Researcher: The target is a TolB amino-terminal domain-containing protein from Gammaproteobacteria, possibly just one domain of it: MKKQNFQTPISPAESQAACKAILASDKFVHAPRMCRLLHFLVESAICGNSRNTSEYAIGIEVFDRNVATYSTTEDPAVRVQVGRLREKLKDYYAAVPSEIEISIPLGSYMPIFKRSSDANIYPGHTLLFRPIRAISECSKGQCFALGLHEELLHQLFLAFNSITLIQHSEDDFKVRHSNESKKTFNAAAKHLFEGFVRIDSQRVRTSVHLLDLEHNQIRWSKQFDRNNCYDISLQEELAFSICQELKLFMLENELNYFDSESPQSEQPQQENRITHIGQGRRLTSQ

The starting design is a 66-residue minibinder: SSDIDYLIRPRRDPDDPNKVIVSLYEVDNGKGTVRLLASKTVPREEGFIAFSELLYAYLRRRRRRR

Folding the sequences together gives this model.
Amino acid sequence: MKKQNFQTPISPAESQAACKAILASDKFVHAPRMCRLLHFLVESAICGNSRNTSEYAIGIEVFDRNVATYSTTEDPAVRVQVGRLREKLKDYYAAVPSEIEISIPLGSYMPIFKRSSDANIYPGHTLLFRPIRAISECSKGQCFALGLHEELLHQLFLAFNSITLIQHSEDDFKVRHSNESKKTFNAAAKHLFEGFVRIDSQRVRTSVHLLDLEHNQIRWSKQFDRNNCYDISLQEELAFSICQELKLFMLENELNYFDSESPQSEQPQQENRITHIGQGRRLTSQ
Amino acid sequence: SSDIDYLIRPRRDPDDPNKVIVSLYEVDNGKGTVRLLASKTVPREEGFIAFSELLYAYLRRRRRRR
Repeated sequence: MKKQNFQTPISPAESQAACKAILASDKFVHAPRMCRLLHFLVESAICGNSRNTSEYAIGIEVFDRNVATYSTTEDPAVRVQVGRLREKLKDYYAAVPSEIEISIPLGSYMPIFKRSSDANIYPGHTLLFRPIRAISECSKGQCFALGLHEELLHQLFLAFNSITLIQHSEDDFKVRHSNESKKTFNAAAKHLFEGFVRIDSQRVRTSVHLLDLEHNQIRWSKQFDRNNCYDISLQEELAFSICQELKLFMLENELNYFDSESPQSEQPQQENRITHIGQGRRLTSQ
Repeated sequence: SSDIDYLIRPRRDPDDPNKVIVSLYEVDNGKGTVRLLASKTVPREEGFIAFSELLYAYLRRRRRRR
């Protein structure tokens, strides 16, 4: 089993490239002291020189403190500036998708390097999500589709690394898809999730599809029938059921839209929620 | 040119396991670019609310163009 600790070792060249990208960024290019500090720490880590990551060494080498007079007990400059560097790095990675992330753990001046889940922002790792559409002519069906869309978006937000919301009018839907060969970012996206709601006097039928865009075919499809009761609880239960079944399909087929860095990566032990929502099938007959 | 989509990226705050960083990106399919629109760090339980506020603020601004 190759699951545990499968991060490819990060080479010195990768670490240096990540550092160079940060130093050239708008947040850092005008902060020469932060650049000098970051560069010094990264080079020290790459070279394996742990002596250079002591508070004293940093004060001497980066902040030009005098060897004869410098006391880390009395001069907090290194601690203050490393704290600021931690915040700048956090702000940088919030704004810039990156494959390699550099951080400085609290209580240490030794940077660490990680492969980031930001690789999941690249087109092949985002799920395209189309608004849930009502097929029914009545306004009740349209309102239900909107509510279901919001609940499903919430569930997908909790479960997936990244989601691309498709923004277009109904008139643009077919034209955009027919011209997909010109899209650069979304052309590499592999899956599109869509759903439709149809209602009659007796029930609400929701059909969902996962489209394989590389092979132009439906890869997964499911239908959900419920009694016609139009309440928020039904929308919540249905969105949860759809999301859970989609997750199961993707995991069983090794479609990697999830990682340990997502808000929900360590939590899918909600056995009772799934069981009780699955018991929503105990709704009256169709 | 008017081929704009939105990308959502939630992730854990590396400095605080009780917080989440929520980022909203503009995807310009015509130019092939991805650009950060907004980012917030909030308690984990507030992540979706923060995302919804970011998204609807941008959707509202786009609808107000003159």

How does it sit?

Modeller: The structures and binding effects here may be plausible, but they are all computed, not measured. The binder's first strand pairs with a target strand, with binder Tyr6 and Ile8 making backbone hydrogen bonds to target Leu165 and Ile163. The binder's helix lays Phe48 and Phe51 against a target helix bearing Leu153 and Phe157. Its other strands reach target Ile121 and Phe185, and salt bridges lie around the edges.

Researcher: What does the replacement S2P do?

Modeller: Binder Ser2 lies in the opening loop and has no lasting contact with the target. The mutant is predicted to leave binding about unchanged, so the starting design remains the incumbent, the best so far. Pro2 makes no lasting contact either, which probably explains the tolerance, although the pose shifts and binder Arg9 now meets target Ser162.

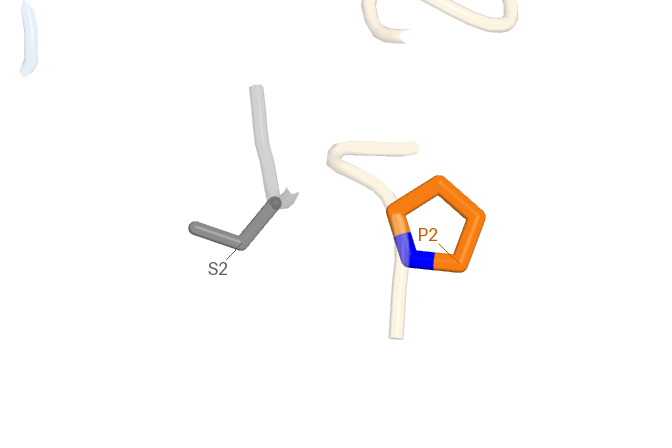
Binder replacement S2P, with no target residue near enough to draw; close-ups show the old side chain in gray, the new in orange and target residues in blue. Only one of the repeated predictions is pictured each time, with dashes for its possible hydrogen bonds; some don't hold up in repeat predictions, and the text doesn't count them.

Researcher: How about D5E?

Modeller: Binder Asp5, on the first strand, rests against target Thr164 and Ile166, hydrogen-bonds to Asn186 and the Gln167 backbone, and forms a salt bridge with Arg176. The replacement is predicted to weaken binding greatly and is dropped. The mutant cannot be placed reliably on the target. Glutamate keeps the charge, so its extra methylene may carry the carboxylate past partners that aspartate reaches.

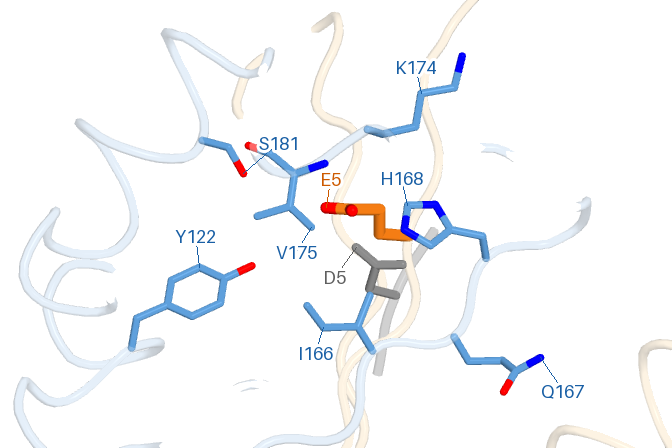
Binder replacement D5E near target Ile166, Gln167 and His168.

Researcher: What happens with F48N?

Modeller: Phe48, on the binder's helix, lies against target Leu153, His154 and Phe157. This mutant is far inferior by the score and is set aside. No trustworthy pose emerges, but a small polar amide is presumably a poor cover for a largely nonpolar patch.

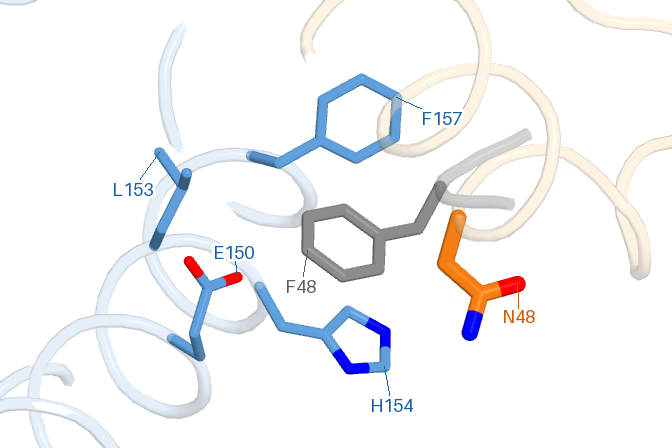
Binder replacement F48N, overlaid on the earlier pose, with target Leu153, His154 and Phe157.

Researcher: And N29Q together with G32S?

Modeller: Binder Asn29, in a loop, touches and hydrogen-bonds to target Asn186, while binder Gly32, on the third strand, only grazes target Thr184 and Phe185. The mutant is expected to be a much weaker binder, so the incumbent stays. Its placement is uncertain. The longer amide might miss its partner, or the nearby turn might need glycine's flexibility, but the two effects cannot be separated.

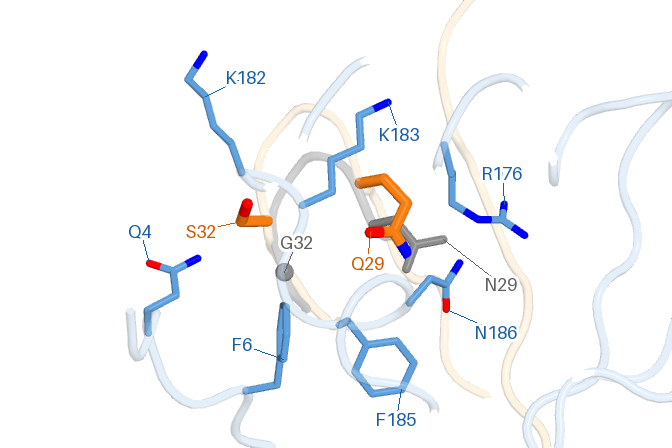
Binder replacements N29Q and G32S near target Phe185 and Asn186.

Researcher: What does I8M do?

Modeller: Binder Ile8 pairs its backbone with target Ile163 and sets its side chain against target Phe157 and Leu165. Methionine is predicted to weaken binding and is not kept. There is no dependable pose to inspect. Isoleucine branches at its beta carbon, which favors a strand, and a longer, more flexible chain may support the pairing less well.

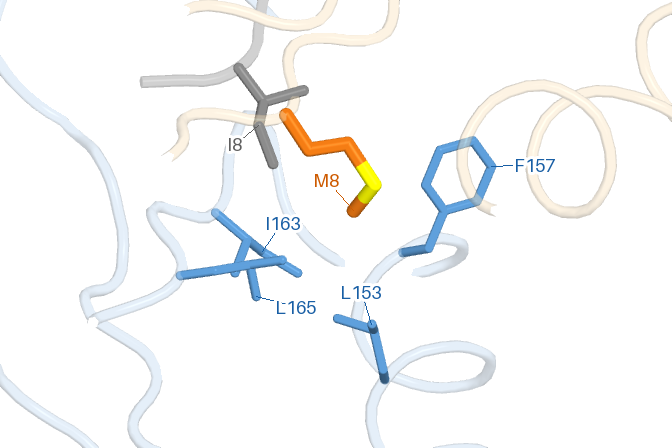
Binder replacement I8M with target Leu153, Phe157, Ile163 and Leu165.

Researcher: How do P10K and G47A fare together?

Modeller: Binder Pro10, on the first strand, touches target Phe157 and Pro263, and Gly47, on the binder's helix, just brushes target Phe157. The pair is predicted to strengthen binding greatly, and this mutant becomes the incumbent.

Lys10 lies along target Phe157, hydrogen-bonds to the backbone of Phe157 and Leu158, and forms a salt bridge with Asp259. Its own backbone bonds to that of target Asn161, and binder Ala47 settles against Phe157. As the pose shifts, binder Leu7 gains target Thr126 and binder Val20 leaves target Pro263.

Unlike proline, lysine has a backbone NH for strand pairing, and its positive tip suits the free carbonyls at the end of a helix. Alanine adds nonpolar surface and favors a helix more than glycine does. Either replacement, or both, could account for the gain.

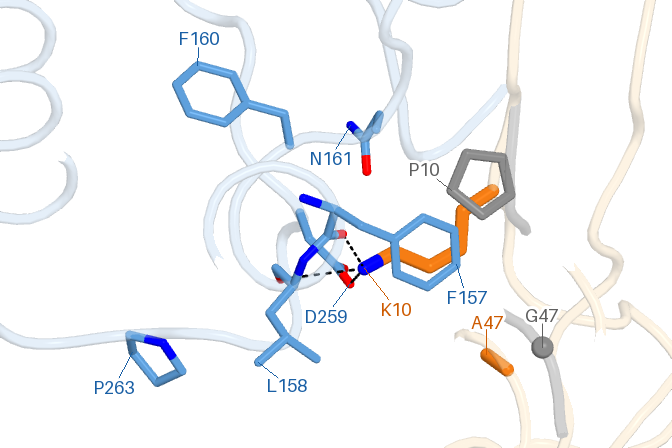
Binder replacements P10K and G47A with target Phe157, Leu158, Asn161 and Asp259.

Researcher: What about I4Y with F48M?

Modeller: Binder Ile4, on the first strand, hardly reaches target Gln167, while binder Phe48 covers target Leu153, His154 and Phe157. By the score the mutant is inferior, and neither replacement is retained.

Tyr4 stays just as marginal, and Met48 keeps His154 and Phe157 but trades Leu153 for Leu158. Binder Arg9 and Arg11 gain contact with target Asp118, while binder Leu7 loses target Thr126 and binder Ile8 loses a hydrogen bond to target Ser162. A broad ring may fit at position 48 better than a flexible chain, though Tyr4 could share the blame.

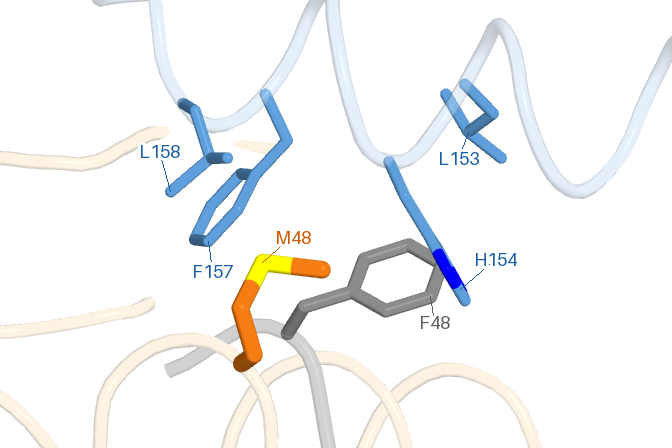
Binder replacement F48M with target Leu153, His154, Phe157 and Leu158.

Researcher: What comes of S52K?

Modeller: Ser52, on the binder's helix, has no regular partner on the target. The mutant is expected to be a stronger binder and takes over as the incumbent. Lys52 forms a salt bridge with target Glu150, and binder Asp5 regains its bridge with target Arg176. Lysine probably helps by reaching an acidic group too distant for serine.

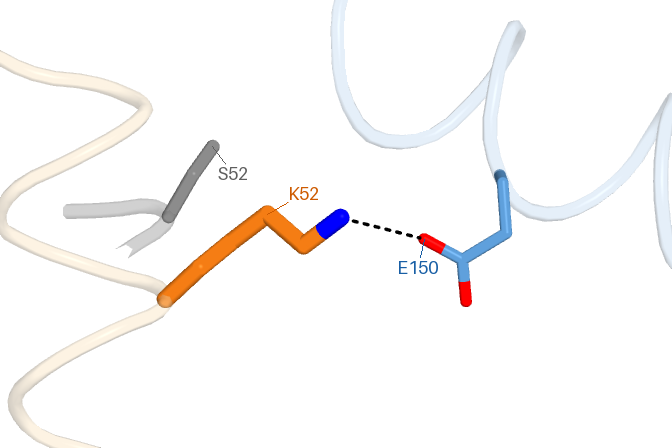
Binder replacement S52K with target Glu150.

Researcher: How does L7Q compare?

Modeller: In the incumbent, Leu7 on the binder's first strand rests on target Thr126 and Phe185. The two designs are about level by the score, so leucine stays. The pose shifts, Gln7 touches and hydrogen-bonds to target Thr164, and binder Arg44 meets target Glu261. The new polar contact may roughly repay the lost packing.

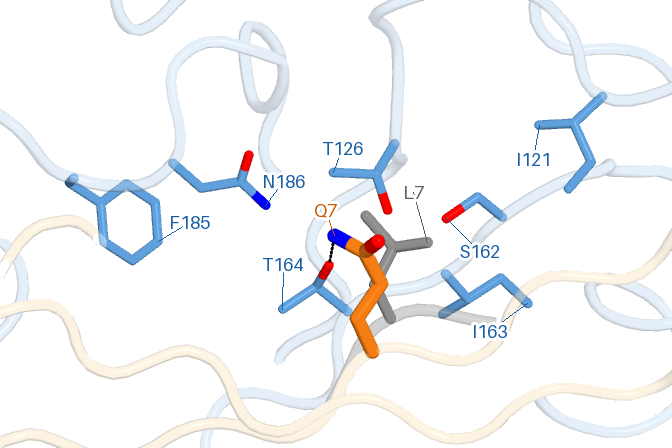
Binder replacement L7Q with target Thr126, Thr164 and Phe185.

Researcher: And K10A?

Modeller: In the incumbent, binder Lys10 lies on target Phe157, hydrogen-bonds to the Phe157 and Leu158 backbone, and pairs with Asn161. Alanine is predicted to weaken binding sharply and is rejected. The mutant has no reliable pose. Alanine still offers a backbone NH, so the lysine side chain itself seems to matter.

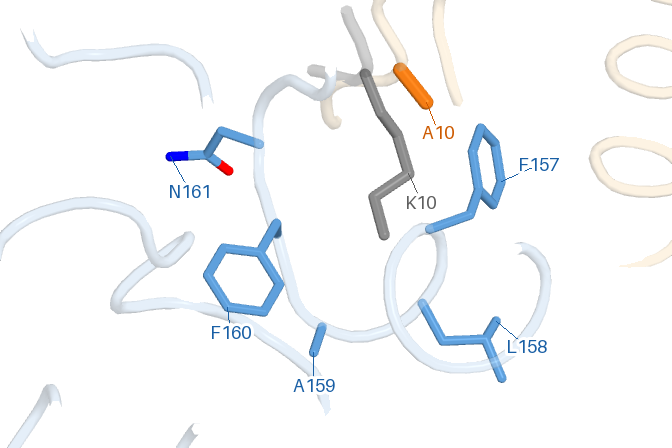
Binder replacement K10A, overlaid on the earlier pose, with target Phe157, Leu158 and Asn161.

Researcher: What does K10N do at that position?

Modeller: It replaces the same lysine, with its contacts to target Phe157, Leu158 and Asn161. A weaker binder is expected, though the drop is smaller than with alanine, and lysine remains. Asn10 keeps the contacts with Phe157 and Asn161 but misses the Leu158 backbone, and binder Phe51 loses target Leu165. A short, neutral amide apparently does only part of lysine's job at the end of the target helix.

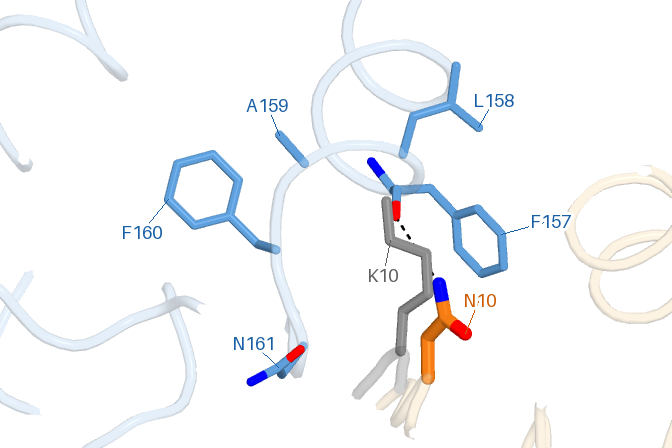
Binder replacement K10N with target Phe157, Leu158 and Asn161.

Researcher: How about R9E with R12V?

Modeller: Both arginines are on the binder's first strand. Arg9 forms a salt bridge with target Asp118, and Arg12 lies against target Glu261, with a salt bridge and a hydrogen bond to its backbone. The pair is predicted to weaken binding severely and is discarded.

In the shifted pose, Glu9 only skims target Pro123, Ile163 and Thr164, and Val12 has no stable contact, though binder Lys10 gains a bond to the target's Phe160 backbone. Losing positive partners for two acidic residues is the likely cause, with each replacement's share unknown.

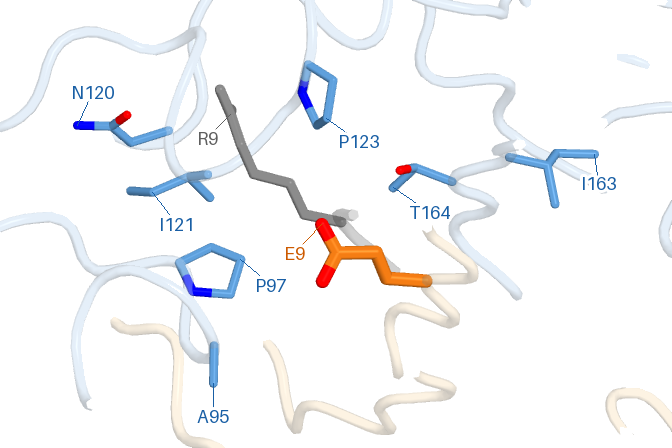
Binder replacement R9E near target Pro123, Ile163 and Thr164.

Researcher: What happens with I8V?

Modeller: Binder Ile8 touches target Phe157 and Leu165, while its backbone bonds to Ser162 and Ile163. Valine is superior by the score, making this mutant the incumbent. Val8 keeps both bonds and Phe157 but leans on Ile163 instead of Leu165, and binder Asp5 loses its bridge to target Arg176. The contacts alone do not explain the gain. Given the methionine result, a compact, beta-branched side chain may fit best between the paired strands and the target helix.

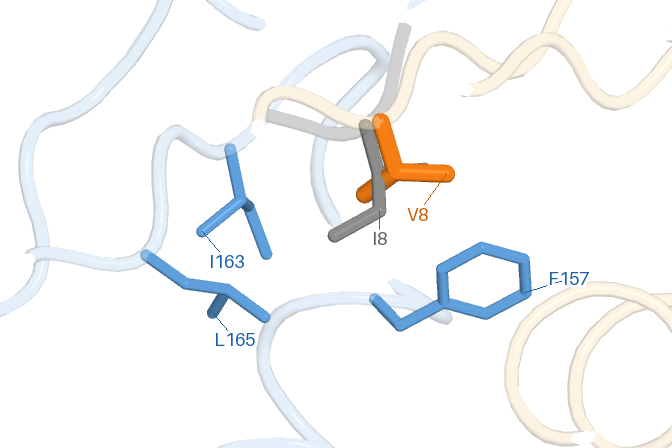
Binder replacement I8V with target Phe157, Ile163 and Leu165.

Researcher: And L7F?

Modeller: Binder Leu7 now rests on target Ile121 and Thr126. Phenylalanine is predicted to weaken binding, so the incumbent holds. Phe7 adds target Tyr122 and Ser162, and binder Asp15 gains a salt bridge with target Lys90. However, binder Val8 loses both Phe157 and its bond to Ser162. Since glutamine is tolerated here, the ring's bulk may be the problem, displacing its neighbor.

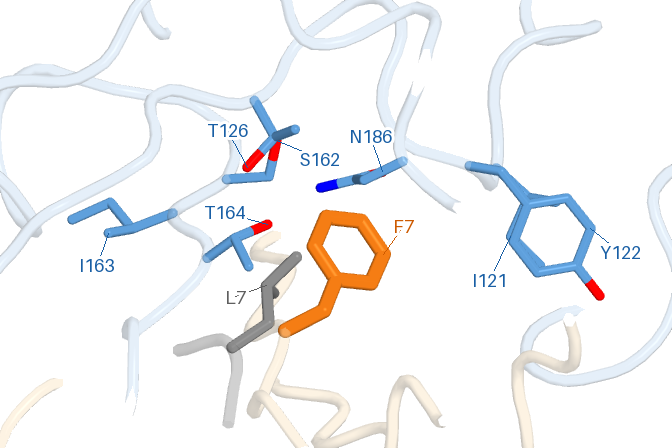
Binder replacement L7F with target Ile121, Tyr122, Thr126 and Ser162.

Researcher: Which design is best overall?

Modeller: The one carrying I8V, P10K, G47A and S52K. It is expected to be a much stronger binder than the start, and its interface is predicted with confidence.

Its sequence is: SSDIDYLVRKRRDPDDPNKVIVSLYEVDNGKGTVRLLASKTVPREEAFIAFKELLYAYLRRRRRRR

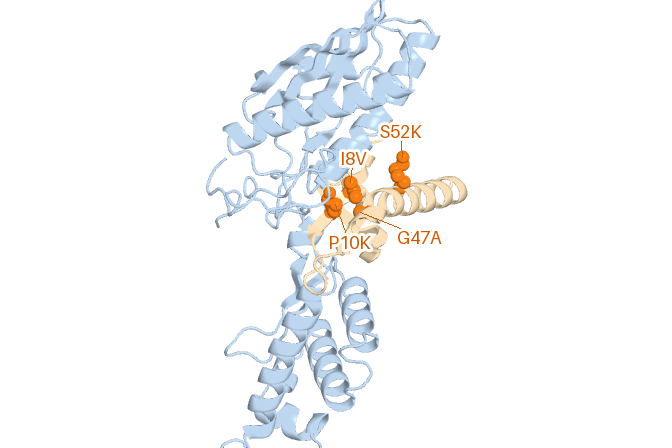
The whole final complex, with the target pale blue, the binder pale orange and the side chains that differ from the start as orange spheres.

Researcher: What does this target want from a binder?

Modeller: The predictions favor a strand paired along target Asn161 to Leu165, beside a helix covering target Leu153, His154 and Phe157. On the binder's strand, they favor a short acid at position 5, a medium-sized side chain at 7 and a small, beta-branched one at 8. Position 10 does best with lysine, reaching the backbone at the end of the target helix, and arginines at 9 and 11 face target Asp118.

On the binder's helix, the favored design has alanine at 47, phenylalanines at 48 and 51, and a lysine at 52 for target Glu150. Alanine 47 and phenylalanine 51 are never tested alone.

The predictions argue against longer side chains at 5 or 8, a bulky ring at 7, a shorter, uncharged residue at 10 and a small polar one at 48. They also disfavor removing the arginines at 9 and 12 together, or changing Asn29 and Gly32 as a pair.